Client: The target is Group 1 truncated hemoglobin: MKPFLTSVVLIFALTGCATTPNSLYDQLGGKDNIAQAVDYFIDGIAFDPQIYPYFAETNIERFRDKMVEQLCFEAGGPCEYSGDSMEQVHAGMNVNEADFNRLVDLLVDAMTKAGISHRAQNQLLAKLAPMRKDIIYK

The starting nanobody, numbered sequentially along its chain, is: QVQLVESGGGLVQPGGSLRLSCVDSRSIFSSYNMNWYRQAPGKERELVAALLEGGGPYYADSVKGRFTISRDNAKNTVYLQMRDLKPEDTAVYYCNLNRFRRNEKTPWGQGTQVTVSS

Backbone model:
Amino acid sequence: MKPFLTSVVLIFALTGCATTPNSLYDQLGGKDNIAQAVDYFIDGIAFDPQIYPYFAETNIERFRDKMVEQLCFEAGGPCEYSGDSMEQVHAGMNVNEADFNRLVDLLVDAMTKAGISHRAQNQLLAKLAPMRKDIIYK
Amino acid sequence: QVQLVESGGGLVQPGGSLRLSCVDSRSIFSSYNMNWYRQAPGKERELVAALLEGGGPYYADSVKGRFTISRDNAKNTVYLQMRDLKPEDTAVYYCNLNRFRRNEKTPWGQGTQVTVSS
């Protein structure tokens, strides 16, 4: 009885915890590291004359919280999507393609600073790619 | 509470020059981005120039090549040098400082009126 029950418990524990493939959320380093990447992204915006004007009057605390929530949600993390749509957030900003590409570069730099692998960065960017049309033409 | 006083506005002819000043009676914080906005009658306030902490200046397309933002940290003053002024530059000009990463912005002052009369 003990060897059989112990084997079943160990198999479930190892299968559920130790042998589970890393999700994109785990590869990003969880919510705390996603928040750190967002903080680096905000730093990049603050120092970039090309991008800063889009955000000069933004409520950065709200932006930070919503971006962490959205990246966590898109990565399959334990987060609810509770903010405005990306289309609603970007309405009236008139982001052109060059500035959108610069934003992506700042996000890539931020994720690199947060220690996120290029593979995880690319997987996250692929999940965000459909939102491009909600950003550029709004 | 940080208190900013804008000055240096006035009435000028097209093609003229003005130098706006923005003075903090207390120390300007080193982590602040420095901004000049303007608001014409019936229009929304727009950012026309910014001096970023680690970066170069920003200028709106409508003022590039004509306006220059600068600072004098010893005098706690931010300047906006305006040259080749045009009637469309007529507005109340405001400065503010923000610690962008901390969501901290100075309140809006009364501004300084710039009138370019043809």

Consultant: Every structure and binding outcome discussed here is computed rather than measured.

Client: What does the binder mutation G54N do?

Consultant: It is predicted to strengthen binding and is carried forward. In CDR2, glycine only grazes target F47, whereas asparagine rests against it. The added side chain probably helps cover that aromatic residue.

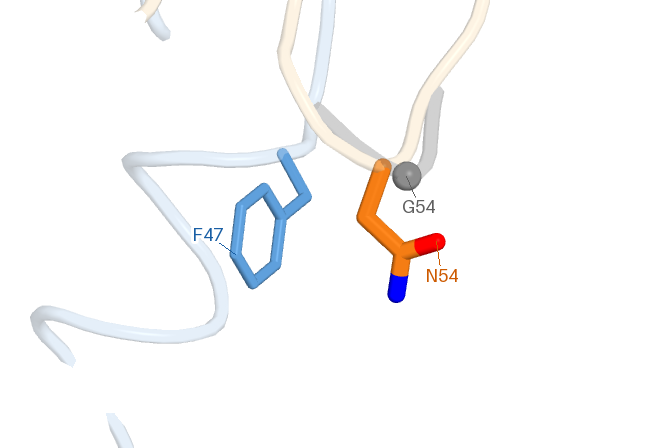
G54N beside target F47, with the old side chain gray, the new one orange and target residues blue. The close-ups each come from a single predicted structure, whose polar contacts are dashed; the text counts only contacts that most of the models share.

Client: How about A50G with G56S?

Consultant: This candidate underperforms the best design so far in silico. Within CDR2, S56 gains contact with target P49, but G50 loses alanine's contact with target Y52. Binder N33 and N35 also stop packing against Y52, and N33 loses its hydrogen bond to target A46. Looser packing there may outweigh gains elsewhere, though neither mutation is isolated.

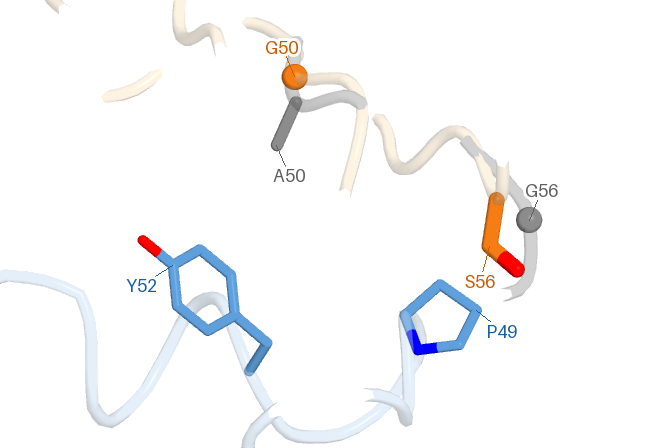
G56S and A50G with target P49 and Y52.

Client: And I28D with N33D, in CDR1?

Consultant: Together they make a far poorer predicted binder, with no reliable placement on the target. Binder I28 has no lasting contact, but N33 hydrogen-bonds to the backbone of target A46 and touches Y52. Aspartate's side chain cannot donate a hydrogen bond and is costly to bury, which could explain the result, although I28D may contribute.

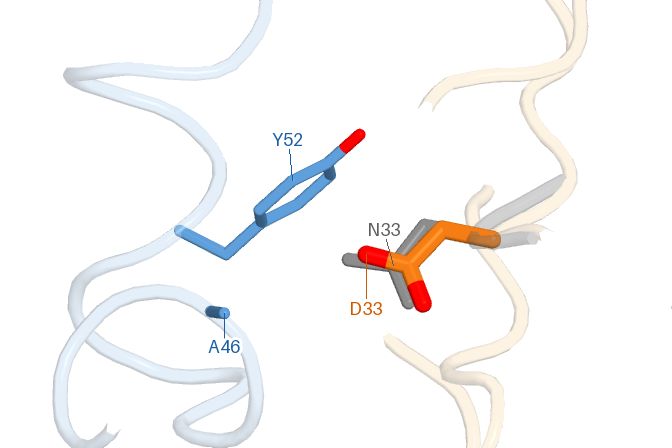
N33D overlaid on the earlier design's pose, with target A46 and Y52.

Client: What happens with K105R?

Consultant: Predicted binding is about unchanged, so lysine stays. Both CDR3 side chains lie against target E57 and hydrogen-bond to the T58 backbone. Arginine also bonds to the backbone of target A56, but binder N98 loses its own bond there, suggesting an even trade.

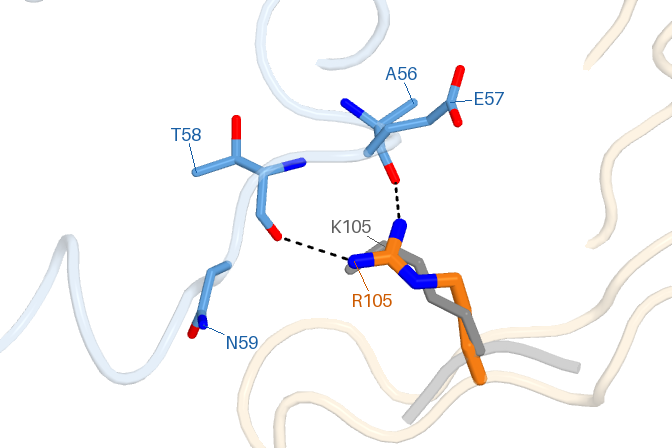
K105R with target A56, E57, T58 and N59.

Client: What about F100N?

Consultant: It is predicted to weaken binding greatly, leaving no dependable pose. F100, in CDR3, sits among target I42, I45, A46, Y52, F55 and I60. A small polar amide is probably a poor match for this hydrophobic pocket.

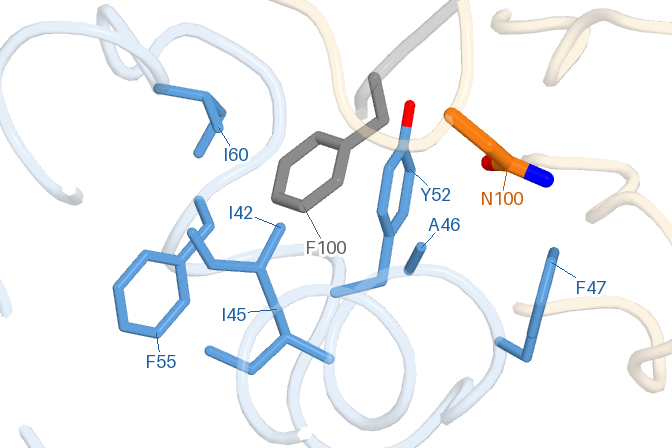
F100N overlaid on the earlier design's pose, with target I42, I45, A46, Y52, F55 and I60.

Client: Suppose the candidate carries N33W and N35W?

Consultant: It underperforms by a wide margin in silico, and its placement is uncertain. Both CDR1 asparagines touch target Y52, with N35 hydrogen-bonding to it and N33 to the target's A46 backbone. Tryptophans plausibly crowd this spot and disrupt those bonds, but their separate effects are unknown.

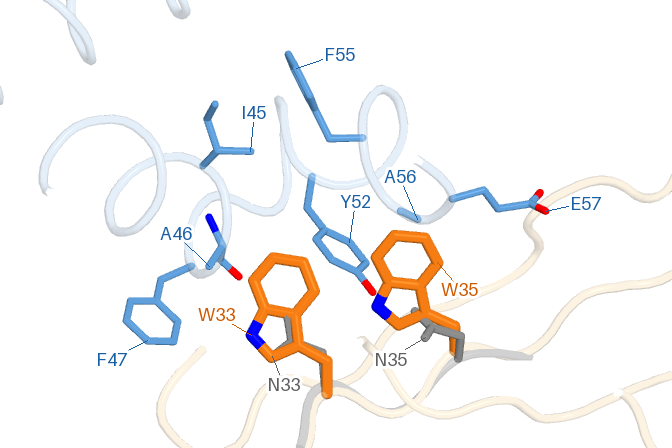
N33W and N35W overlaid on the earlier design's pose, with target residues including A46, Y52 and F55.

Client: How does P57Y fare?

Consultant: It performs about the same in silico and is not kept. Either CDR2 residue only brushes target P49, so the larger ring apparently has little to engage. Binder N54 gains a hydrogen bond to the backbone of target F47, without evident benefit.

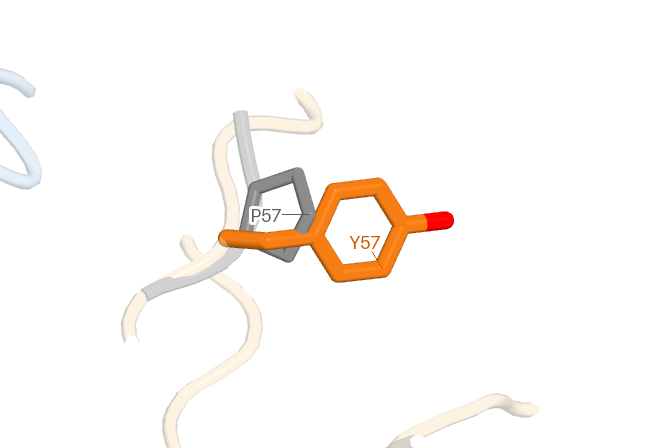
A close-up of P57Y.

Client: And N98K together with F100Y?

Consultant: Predicted binding stays level, and neither is kept. In CDR3, K98 retains asparagine's hydrogen bond to the target's A56 backbone and exchanges the bond to Y52 for one to the T58 backbone. Y100 loses most of the pocket, touching target A46 and F47. New polar links from binder Y37 and K105 to target E57 may compensate.

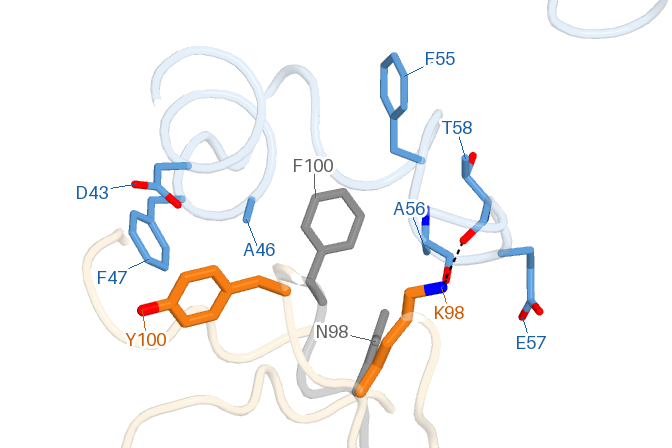
F100Y and N98K with target residues including A46, F47, A56 and T58.

Client: What comes of Y58R with F100W?

Consultant: That is a much poorer predicted binder, with no convincing docked arrangement. Binder Y58, in CDR2, lies against target P49 and P53, and proline rings pair well with aromatic faces. Arginine may lose that fit, or tryptophan may overfill the pocket around F100; this candidate cannot separate the two.

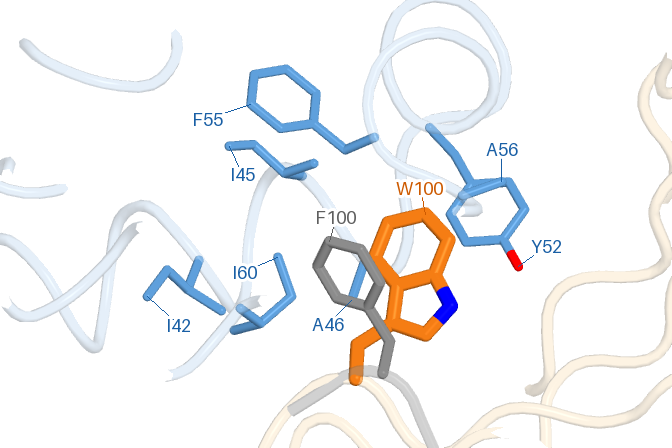
F100W overlaid on the earlier design's pose, with target residues including I42, I45, Y52, F55 and I60.

Client: What does L52N do?

Consultant: It is predicted to weaken binding sharply, and no trustworthy pose emerges. L52, in CDR2, nestles among target F47, D48, P49 and Y52. Asparagine is roughly similar in shape but polar, so this largely nonpolar patch appears to need a hydrophobic partner.

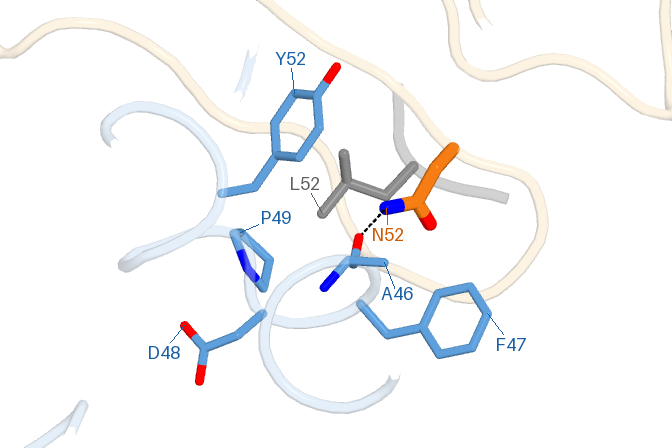
L52N with target A46, F47, D48, P49 and Y52.

Client: How about Y58N plus N103Y?

Consultant: The pair underperforms heavily in silico and cannot be placed reliably. It removes the ring lying against target P49 and P53, along with the CDR3 amide that hydrogen-bonds to target N59 and the I60 backbone. Either loss, or the new tyrosine's bulk, could be responsible.

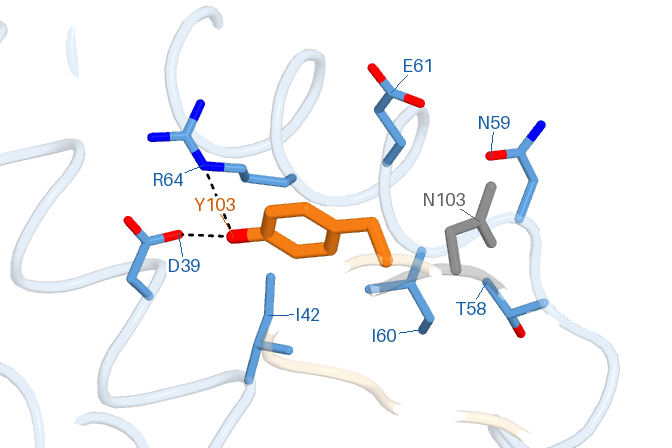
N103Y with target residues including N59, I60 and E61.

Client: And F100L with K105R?

Consultant: This is a better predicted binder, so both join G54N in the best design so far. L100 keeps target A46, Y52, F55 and I60 but gives up I45 and I42, the latter now met by binder R101. R105 only skims target A56 and E57 here, without lysine's bond to T58. Since K105R alone changes little, leucine probably drives the gain, though the contacts do not show why.

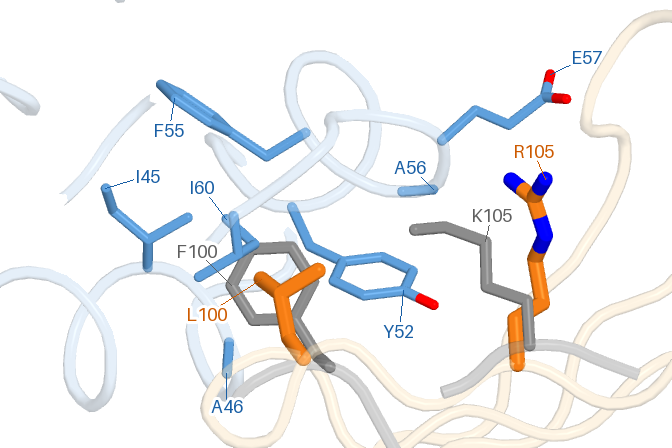
F100L and K105R with target residues including A46, Y52, F55, E57 and I60.

Client: What about G56L with N98V?

Consultant: This candidate outperforms the best design so far in silico, and both mutations are carried forward. L56 settles against target P49, which glycine hardly reaches, and binder N54 gains a hydrogen bond to the target's F47 backbone. V98 gives up asparagine's bond to target Y52, and binder L47 and L100 also lose contact with that tyrosine. Better cover of P49 may outweigh these losses, but neither mutation can be credited alone.

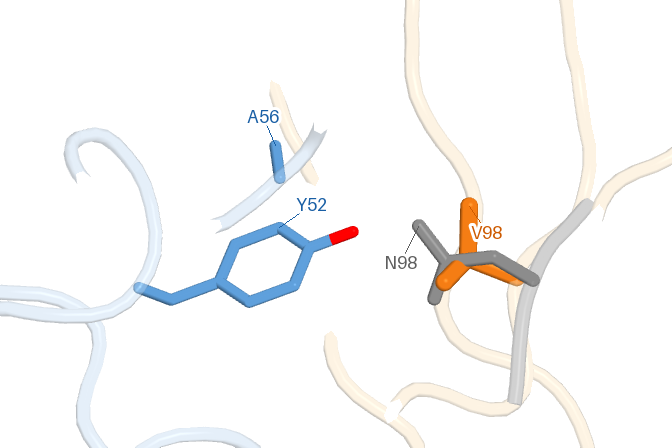
N98V with target Y52 and A56.

Client: How does Y58W do?

Consultant: It is a comparable predicted binder, so tyrosine stays. Both rings lie against target P49 and P53, suggesting that either aromatic face serves.

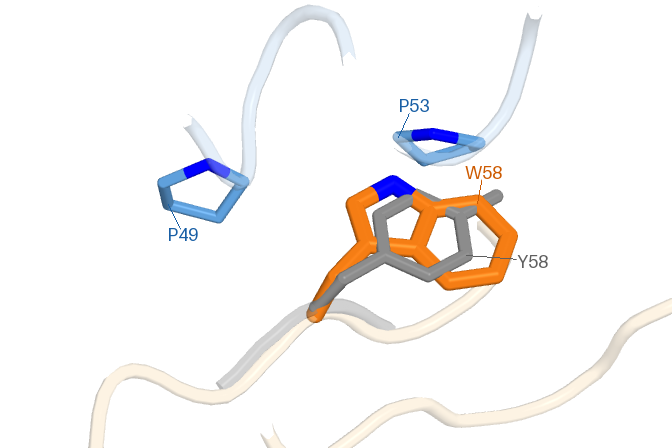
Y58W with target P49 and P53.

Client: And E53M combined with Y58W?

Consultant: Predicted binding hardly moves, and neither is kept. In CDR2, methionine touches target F47 as glutamate does, while W58 covers the same prolines as tyrosine. The charge at binder position 53 seems dispensable.

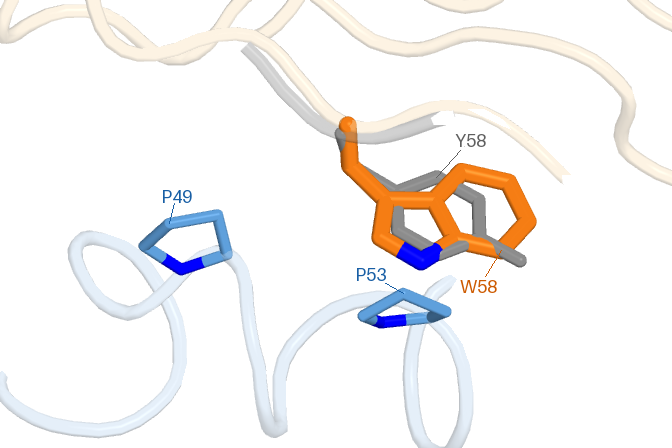
Y58W in the candidate carrying E53M, with target P49 and P53.

Client: What if Y58W is paired with F29I?

Consultant: That roughly matches the best design so far in silico and is not adopted. Neither residue at CDR1 position 29 makes lasting contact with the target, and W58 again reproduces tyrosine's contacts.

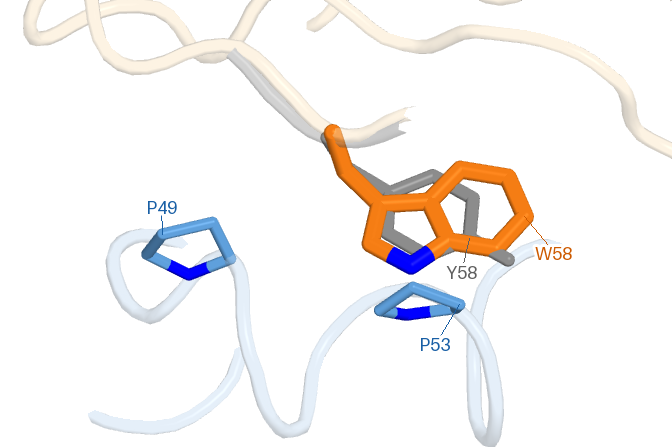
Y58W in the candidate carrying F29I, with target P49 and P53.

Client: And Y58W with N103G?

Consultant: Predicted binding is similar, so neither is kept. W58 still meets both target prolines, while glycine loses asparagine's hydrogen bonds to target N59 and the I60 backbone. Binder L100 gains contact with target I42 and I45, which may compensate, or those bonds may simply add little.

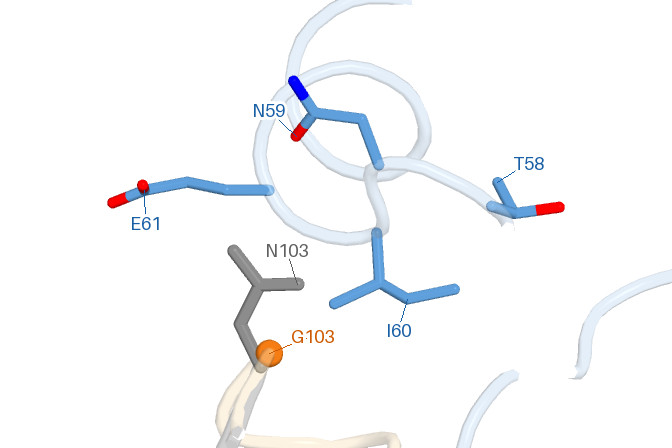
N103G with target T58, N59, I60 and E61.

Client: Which design is best overall?

Consultant: The one carrying G54N, G56L, N98V, F100L and K105R, a far better predicted binder than the start, with a confidently modelled interface: QVQLVESGGGLVQPGGSLRLSCVDSRSIFSSYNMNWYRQAPGKERELVAALLENGLPYYADSVKGRFTISRDNAKNTVYLQMRDLKPEDTAVYYCNLVRLRRNERTPWGQGTQVTVSS

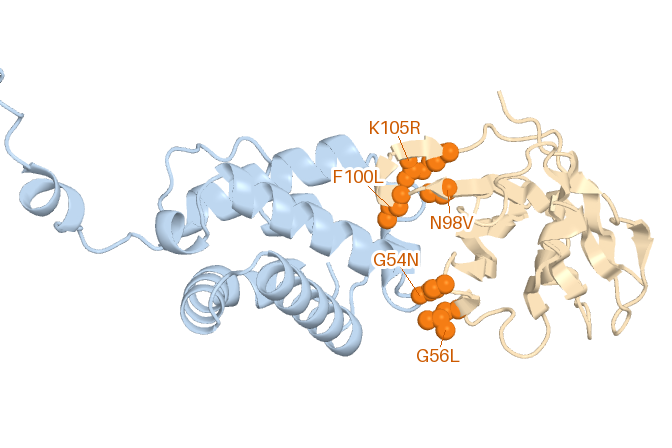
The whole final complex, with the target pale blue, the binder pale orange and side chains that differ from the start as orange spheres.

Client: What does this target want from a binder?

Consultant: The predictions favor nonpolar cover over target F47, P49, Y52 and P53, from leucine at binder position 52 and tyrosine or tryptophan at 58. Asparagine at 54 extends the contact with F47, and leucine at 56 may help against P49. The pocket around target A46, F55 and I60 suits a hydrophobic residue at binder position 100, with leucine apparently ahead of phenylalanine.

They also favor keeping binder N33, N35 and A50 against target Y52, with the asparagines supplying hydrogen bonds, although that evidence comes from paired mutations. In the final model, binder R101, which is never varied, forms salt bridges with target D39 and D43, and R105 bonds to the backbone of target A56 and T58. Binder positions 29, 53, 57, 98 and 105 tolerate the replacements tried, and 103 accepts glycine.

The predictions argue most clearly against a small polar residue at binder position 52 or 100. Less directly, they caution against charge at 33, bulk at 33, 35 or 103, glycine at 50, tryptophan at 100, and losing the aromatic ring at 58.